Mutational analysis of a nanobody designed against chromosomal protein MC1

The target is chromosomal protein MC1 from the DPANN group: MVKKFYIIRSGKNPKNSKDTEHVFTGASPRQAALKAAKRGYTNFMFRERGRRNSDGTVTIHVFKGSWKLVKYPRENKPSWLPDKIRMPVVKKVQTARVEEI

The starting nanobody, numbered sequentially like the target, is: EVQLVESGGGLVQAGGSLRLFCAASGFTLDFAYMAWLRQAPGKRREWVALINDDDKTRYADSVKDRFTISRDNAKNTVSLQMNSLKPEDTAIYFCARLDSKGFSLWGQGTQVTVSS

All structures and binding effects described here, however plausible, are computed and not measured.

The first step, Asp30Gln in the nanobody's CDR1, is predicted to diminish binding. Asp30 only grazes target Met1 and Gln31, and the variant cannot be placed reliably. Losing a negative charge against this lysine-rich target may matter, but the contacts do not show it.

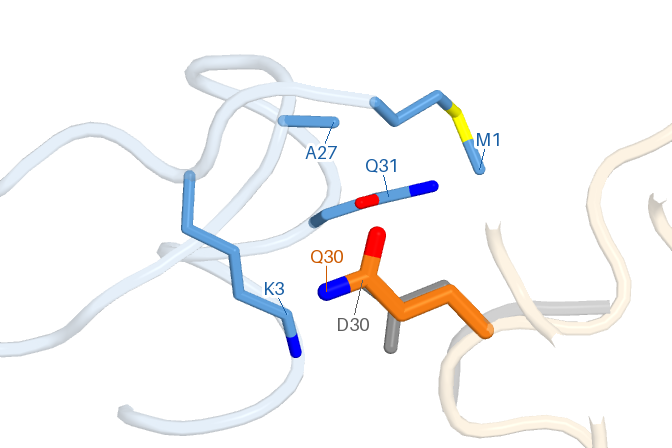
Asp30Gln on the lead's pose near target Met1 and Gln31, with the old side chain gray, the new one orange and target residues blue. Only one of the repeated predictions is pictured each time, with dashes for its possible hydrogen bonds; the discussion ignores those that don't recur across predictions.

With Tyr59Val in CDR2, computed binding is essentially unchanged. Either side chain merely brushes target Trp80, which suggests that the ring contributes little. The starting design remains the current lead.

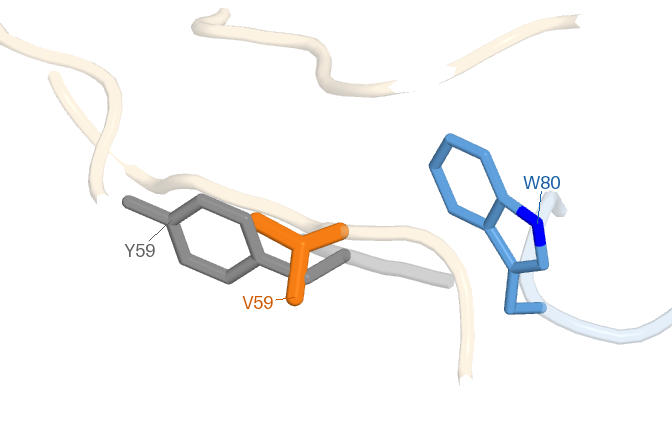
Tyr59Val beside target Trp80.

Asp30Tyr/Tyr59Asn gives a poorer predicted binder. Both original residues lie at the edge of the interface, and no dependable pose emerges. The acid at position 30 is again removed, although the two mutations cannot be separated.

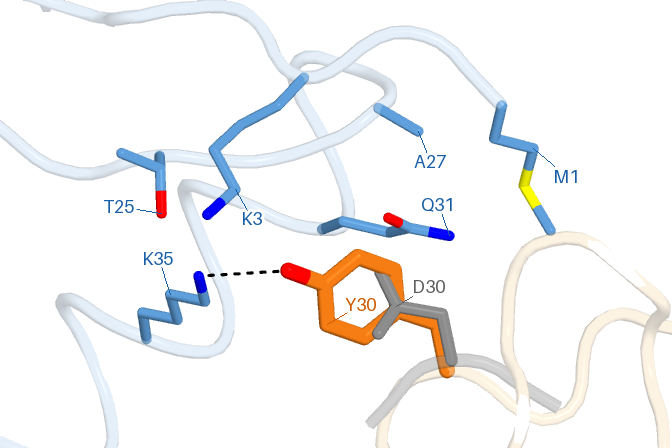
Asp30Tyr near target Met1, Gln31 and Lys35.

Asp99Asn in CDR3 leaves predicted binding about level. Asp99 lightly touches target Val70 and Met87, and the similarly sized amide does the same while also skimming Lys71. This charge appears dispensable, but the mutation is not kept.

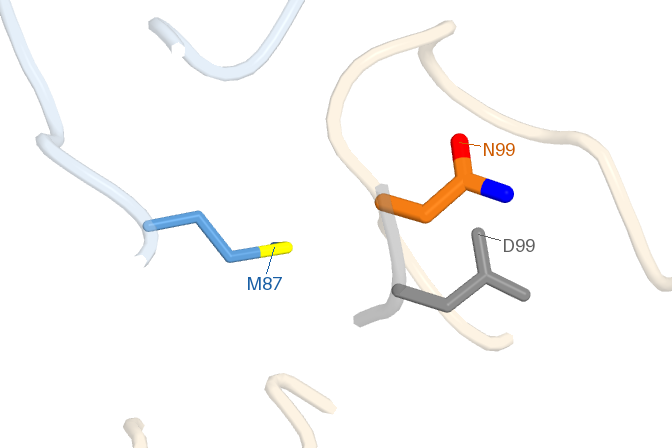
Asp99Asn beside target Met87.

Computed binding goes down with Tyr59Asn/Asp99Asn/Ser100Lys/Phe103Tyr. The lead's Phe103 rests against target Tyr72, and its Ser100 lies near target Lys68, where another lysine could be repelled. Without a reliable pose, that explanation is tentative.

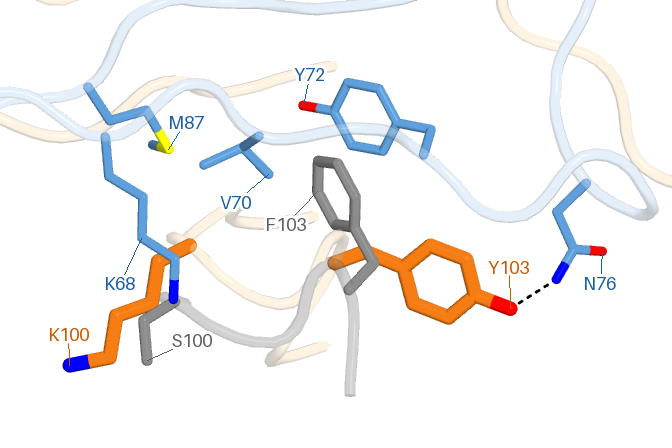
Ser100Lys and Phe103Tyr near target Lys68, Val70 and Tyr72.

Thr28Asn/Asp53Val has no appreciable effect on predicted binding. In CDR1, Asn28 loses the threonine's contact with target Met1 and its hydrogen bond to Gln31. In CDR2, Val53 gives up a salt bridge to target Lys38, but hydrogen-bonds to it through the backbone and lies against Trp67 and Pro88. Gains and losses may cancel, and the lead stands.

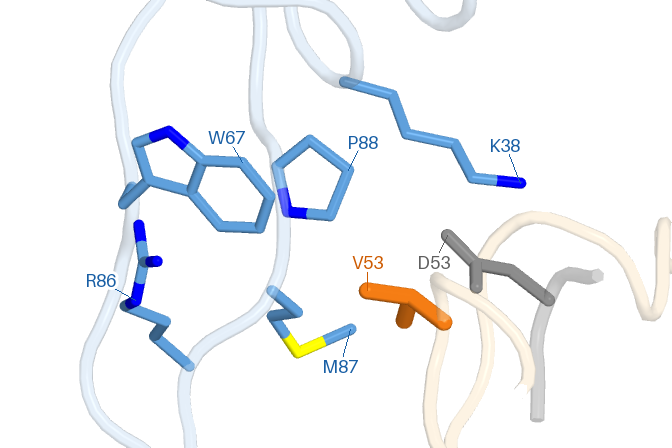
Asp53Val among target Lys38, Trp67 and Pro88.

Arg58Thr/Tyr59Phe/Leu98Phe/Gly102Ser is predicted to diminish binding. In the lead, Arg58 lies along target Trp80 and Pro82 and hydrogen-bonds to the Trp80 backbone, while Leu98 sits among target Val70, Ile85 and Met87. Shortening the first or enlarging the second could spoil the fit, but the variant's placement is uncertain.

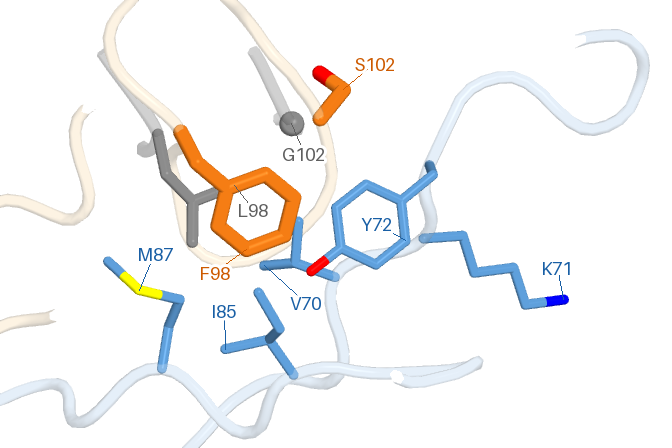
Leu98Phe and Gly102Ser on the lead's pose near target Val70, Lys71, Ile85 and Met87.

The next step, Asp30Thr/Tyr59Asn/Leu98Pro/Phe103Leu, yields a poorer predicted binder. No credible pose is found. Proline may distort CDR3, and leucine removes the ring that meets target Tyr72. The step also repeats both Tyr59Asn and the loss of the acid at position 30, so the cause is unresolved.

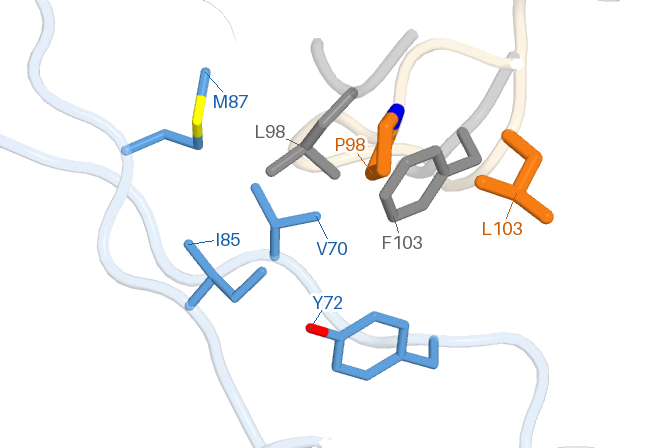
Leu98Pro and Phe103Leu on the lead's pose near target Val70, Tyr72, Ile85 and Met87.

For Thr28Ile/Leu50Met/Leu98Thr/Phe103Tyr, computed binding goes down. All the replaced residues contact the target, including Leu50 of CDR2 against target Leu81. A smaller, more polar Thr98 may suit its hydrophobic surroundings poorly, though there is no trustworthy pose to confirm this.

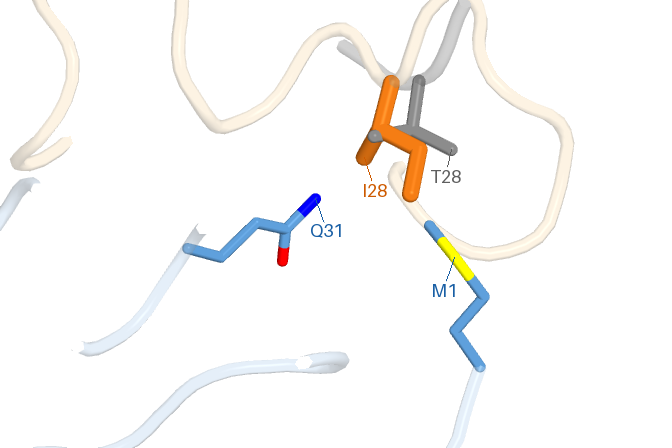
Thr28Ile on the lead's pose near target Met1 and Gln31.

Leu29Val/Ala32Asn/Asp53Val/Arg58Tyr is about equal to the current lead in predicted binding and is not retained. Position 29 makes no lasting contact, and Asn32 only grazes target Met87. Val53 again exchanges the salt bridge for contact with target Trp67 and Pro88. Tyr58 covers target Trp80 and Pro82 as arginine does, but without the hydrogen bond.

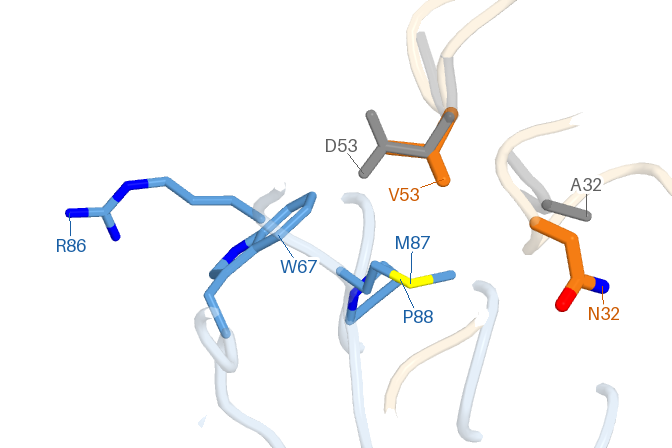
Asp53Val and Ala32Asn near target Trp67, Met87 and Pro88, with the old binder laid onto the new pose.

Tyr59Leu makes little difference to computed binding. Leucine, like tyrosine and valine, only skims target Trp80. Elsewhere, nanobody Asp30 gains a salt bridge to target Lys35 and Phe103 leaves target Tyr72, with no net benefit.

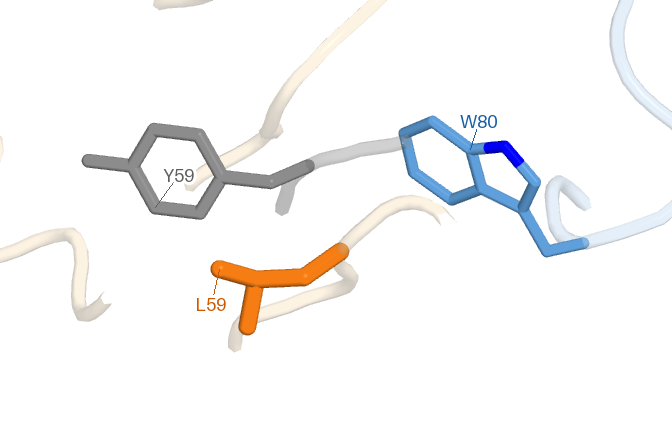
Tyr59Leu beside target Trp80.

Thr28Leu/Arg58Tyr is predicted to boost binding and becomes the current lead. Leu28 reaches beyond target Met1 to Lys3, Gly26 and Ala27, and hydrogen-bonds to Gln31 through the backbone. Tyr58 lies against target Trp80 and Leu81. Nanobody Asp30 pairs with target Lys35, while CDR3 loses some contacts. Broader nonpolar contact plausibly explains the gain, but neither mutation is tested alone.

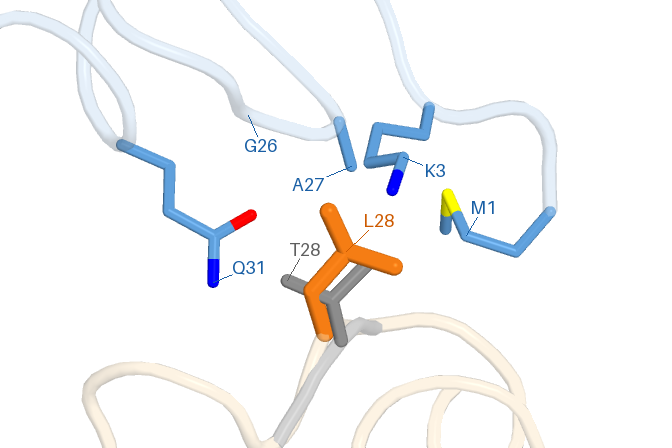
Thr28Leu among target Met1, Lys3, Gly26, Ala27 and Gln31, with the old binder laid onto the new pose.

With Asp30Glu/Phe31Val/Tyr33Asn/Asp54Glu, computed binding goes up sharply, and all four mutations are carried forward. The pose shifts. Glu30 keeps the salt bridge to target Lys35, lies along that side chain and adds a backbone hydrogen bond to Lys38. The smaller Val31 retains target Leu34 and Pro88, while Asn33 stays on target Ile85 and hydrogen-bonds to the Arg86 backbone. Glu54 loses the aspartate's salt bridge to target Lys38 and lightly touches Arg86. Nanobody Leu28 moves onto target Lys35, and Leu50 gains target Ile85. Removing two bulky rings may let CDR1 settle more closely, although the gain belongs to the whole set.

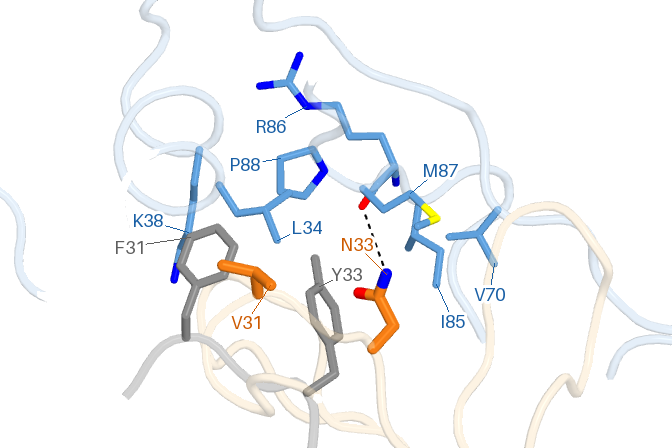
Phe31Val and Tyr33Asn near target Leu34, Ile85, Arg86 and Pro88.

Leu28Phe/Phe103His produces a far poorer predicted binder. Phe28 meets target Met1, Ala27 and Gln31 but loses the leucine's contact with Lys35. Phe103 rests on target Pro73 in the lead, whereas the more polar histidine finds no stable partner. Nanobody Val31 and Asp99 also lose contacts, suggesting a loosening in both CDR1 and CDR3.

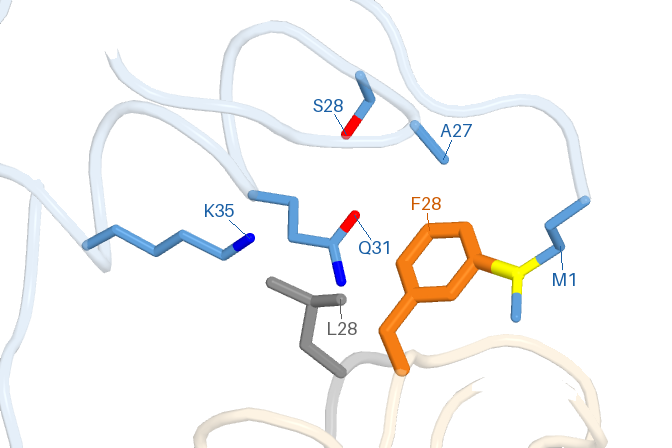
Leu28Phe near target Met1, Ala27, Gln31 and Lys35.

Tyr58Asp alone is predicted to diminish binding greatly. The tyrosine ring covers target Trp80 and Pro82, and the variant has no reliable pose. Since arginine also serves here, this nonpolar surface probably needs a long or aromatic side chain, which a short carboxylate cannot replace.

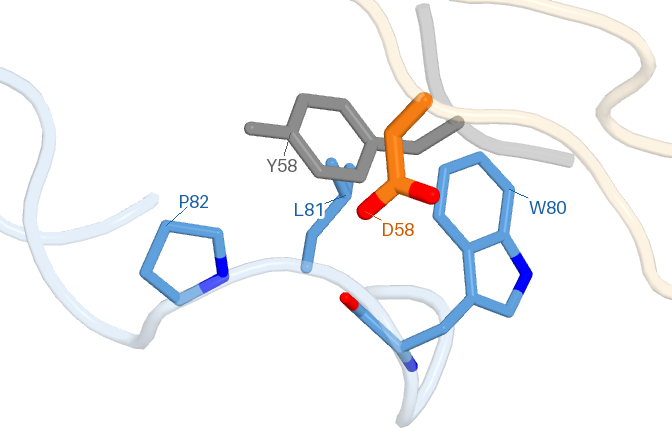
Tyr58Asp beside target Trp80, Leu81 and Pro82.

Computed binding goes down steeply with Leu28Phe/Glu30Met/Asn33Glu/Tyr59Phe. Methionine cannot form the salt bridge from position 30 to target Lys35, and glutamate lacks the amide with which Asn33 may bond to the target's Arg86 backbone. Phe28 also recurs. The variant cannot be placed with confidence, so these remain possible causes.

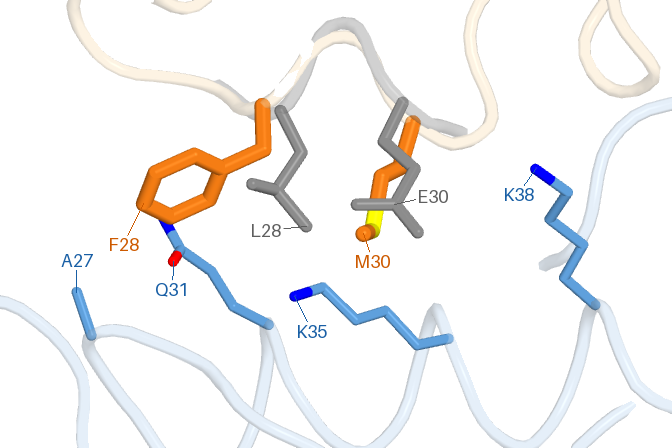
Leu28Phe and Glu30Met on the lead's pose near target Gln31, Lys35 and Lys38.

Asp53Val by itself gives a better predicted binder and is kept. In the current lead, Asp53 holds target Lys38 only through a backbone hydrogen bond. Valine preserves that bond and adds nonpolar contact with target Trp67 and Pro88. Unlike in the earlier, neutral steps, no salt bridge is sacrificed, which may explain the gain.

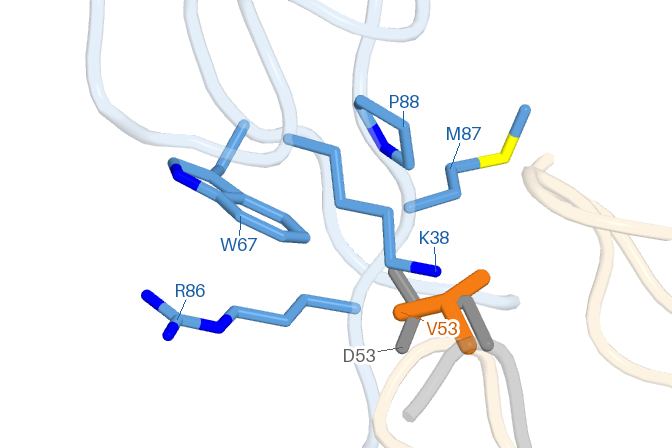
Asp53Val among target Lys38, Trp67 and Pro88.

The best design carries Thr28Leu/Asp30Glu/Phe31Val/Tyr33Asn/Asp53Val/Asp54Glu/Arg58Tyr, has a confidently modelled interface and is predicted to bind far better than the start: EVQLVESGGGLVQAGGSLRLFCAASGFLLEVANMAWLRQAPGKRREWVALINVEDKTYYADSVKDRFTISRDNAKNTVSLQMNSLKPEDTAIYFCARLDSKGFSLWGQGTQVTVSS

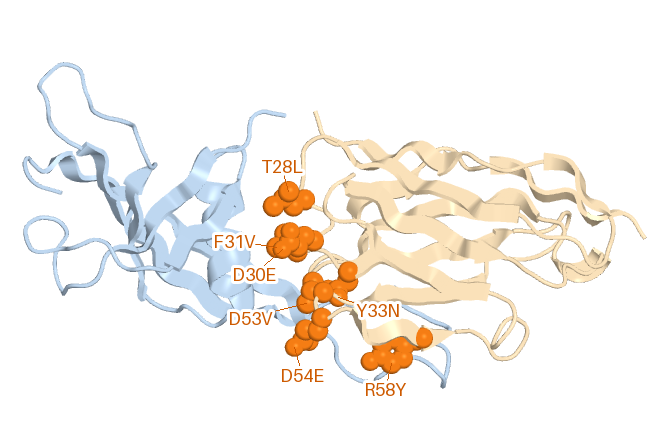
The final complex, with the target pale blue, the nanobody pale orange and side chains that differ from the start as orange spheres.

Against the target's helix, the predictions favor leucine at nanobody position 28 for Gln31 and Lys35, an acid at 30 for Lys35, and a compact hydrophobic residue at 31 for Leu34 and nearby Pro88. They favor asparagine at 33 for the target's Arg86 backbone, valine at 53 for Trp67 and Pro88, and glutamate at 54, which pairs with Arg86 in the final model. Of these choices, only Val53 is supported by a single mutation.

The target's loop from Tyr72 to Ile85 calls for aromatic and hydrophobic partners, supplied by nanobody Tyr58, Leu50 and framework Trp47 and Ala60. In CDR3, Leu98 meets target Val70 and Tyr72, Phe103 meets Pro73, and the backbones of Asp99 and Gly102 bond to that of Lys71. Nanobody position 59 tolerates valine or leucine without predicted benefit. The predictions argue against aspartate at 58 and an uncharged residue at 30 and, on the weaker evidence of combined mutations, against phenylalanine at 28, asparagine at 59 and replacing Leu98 or Phe103.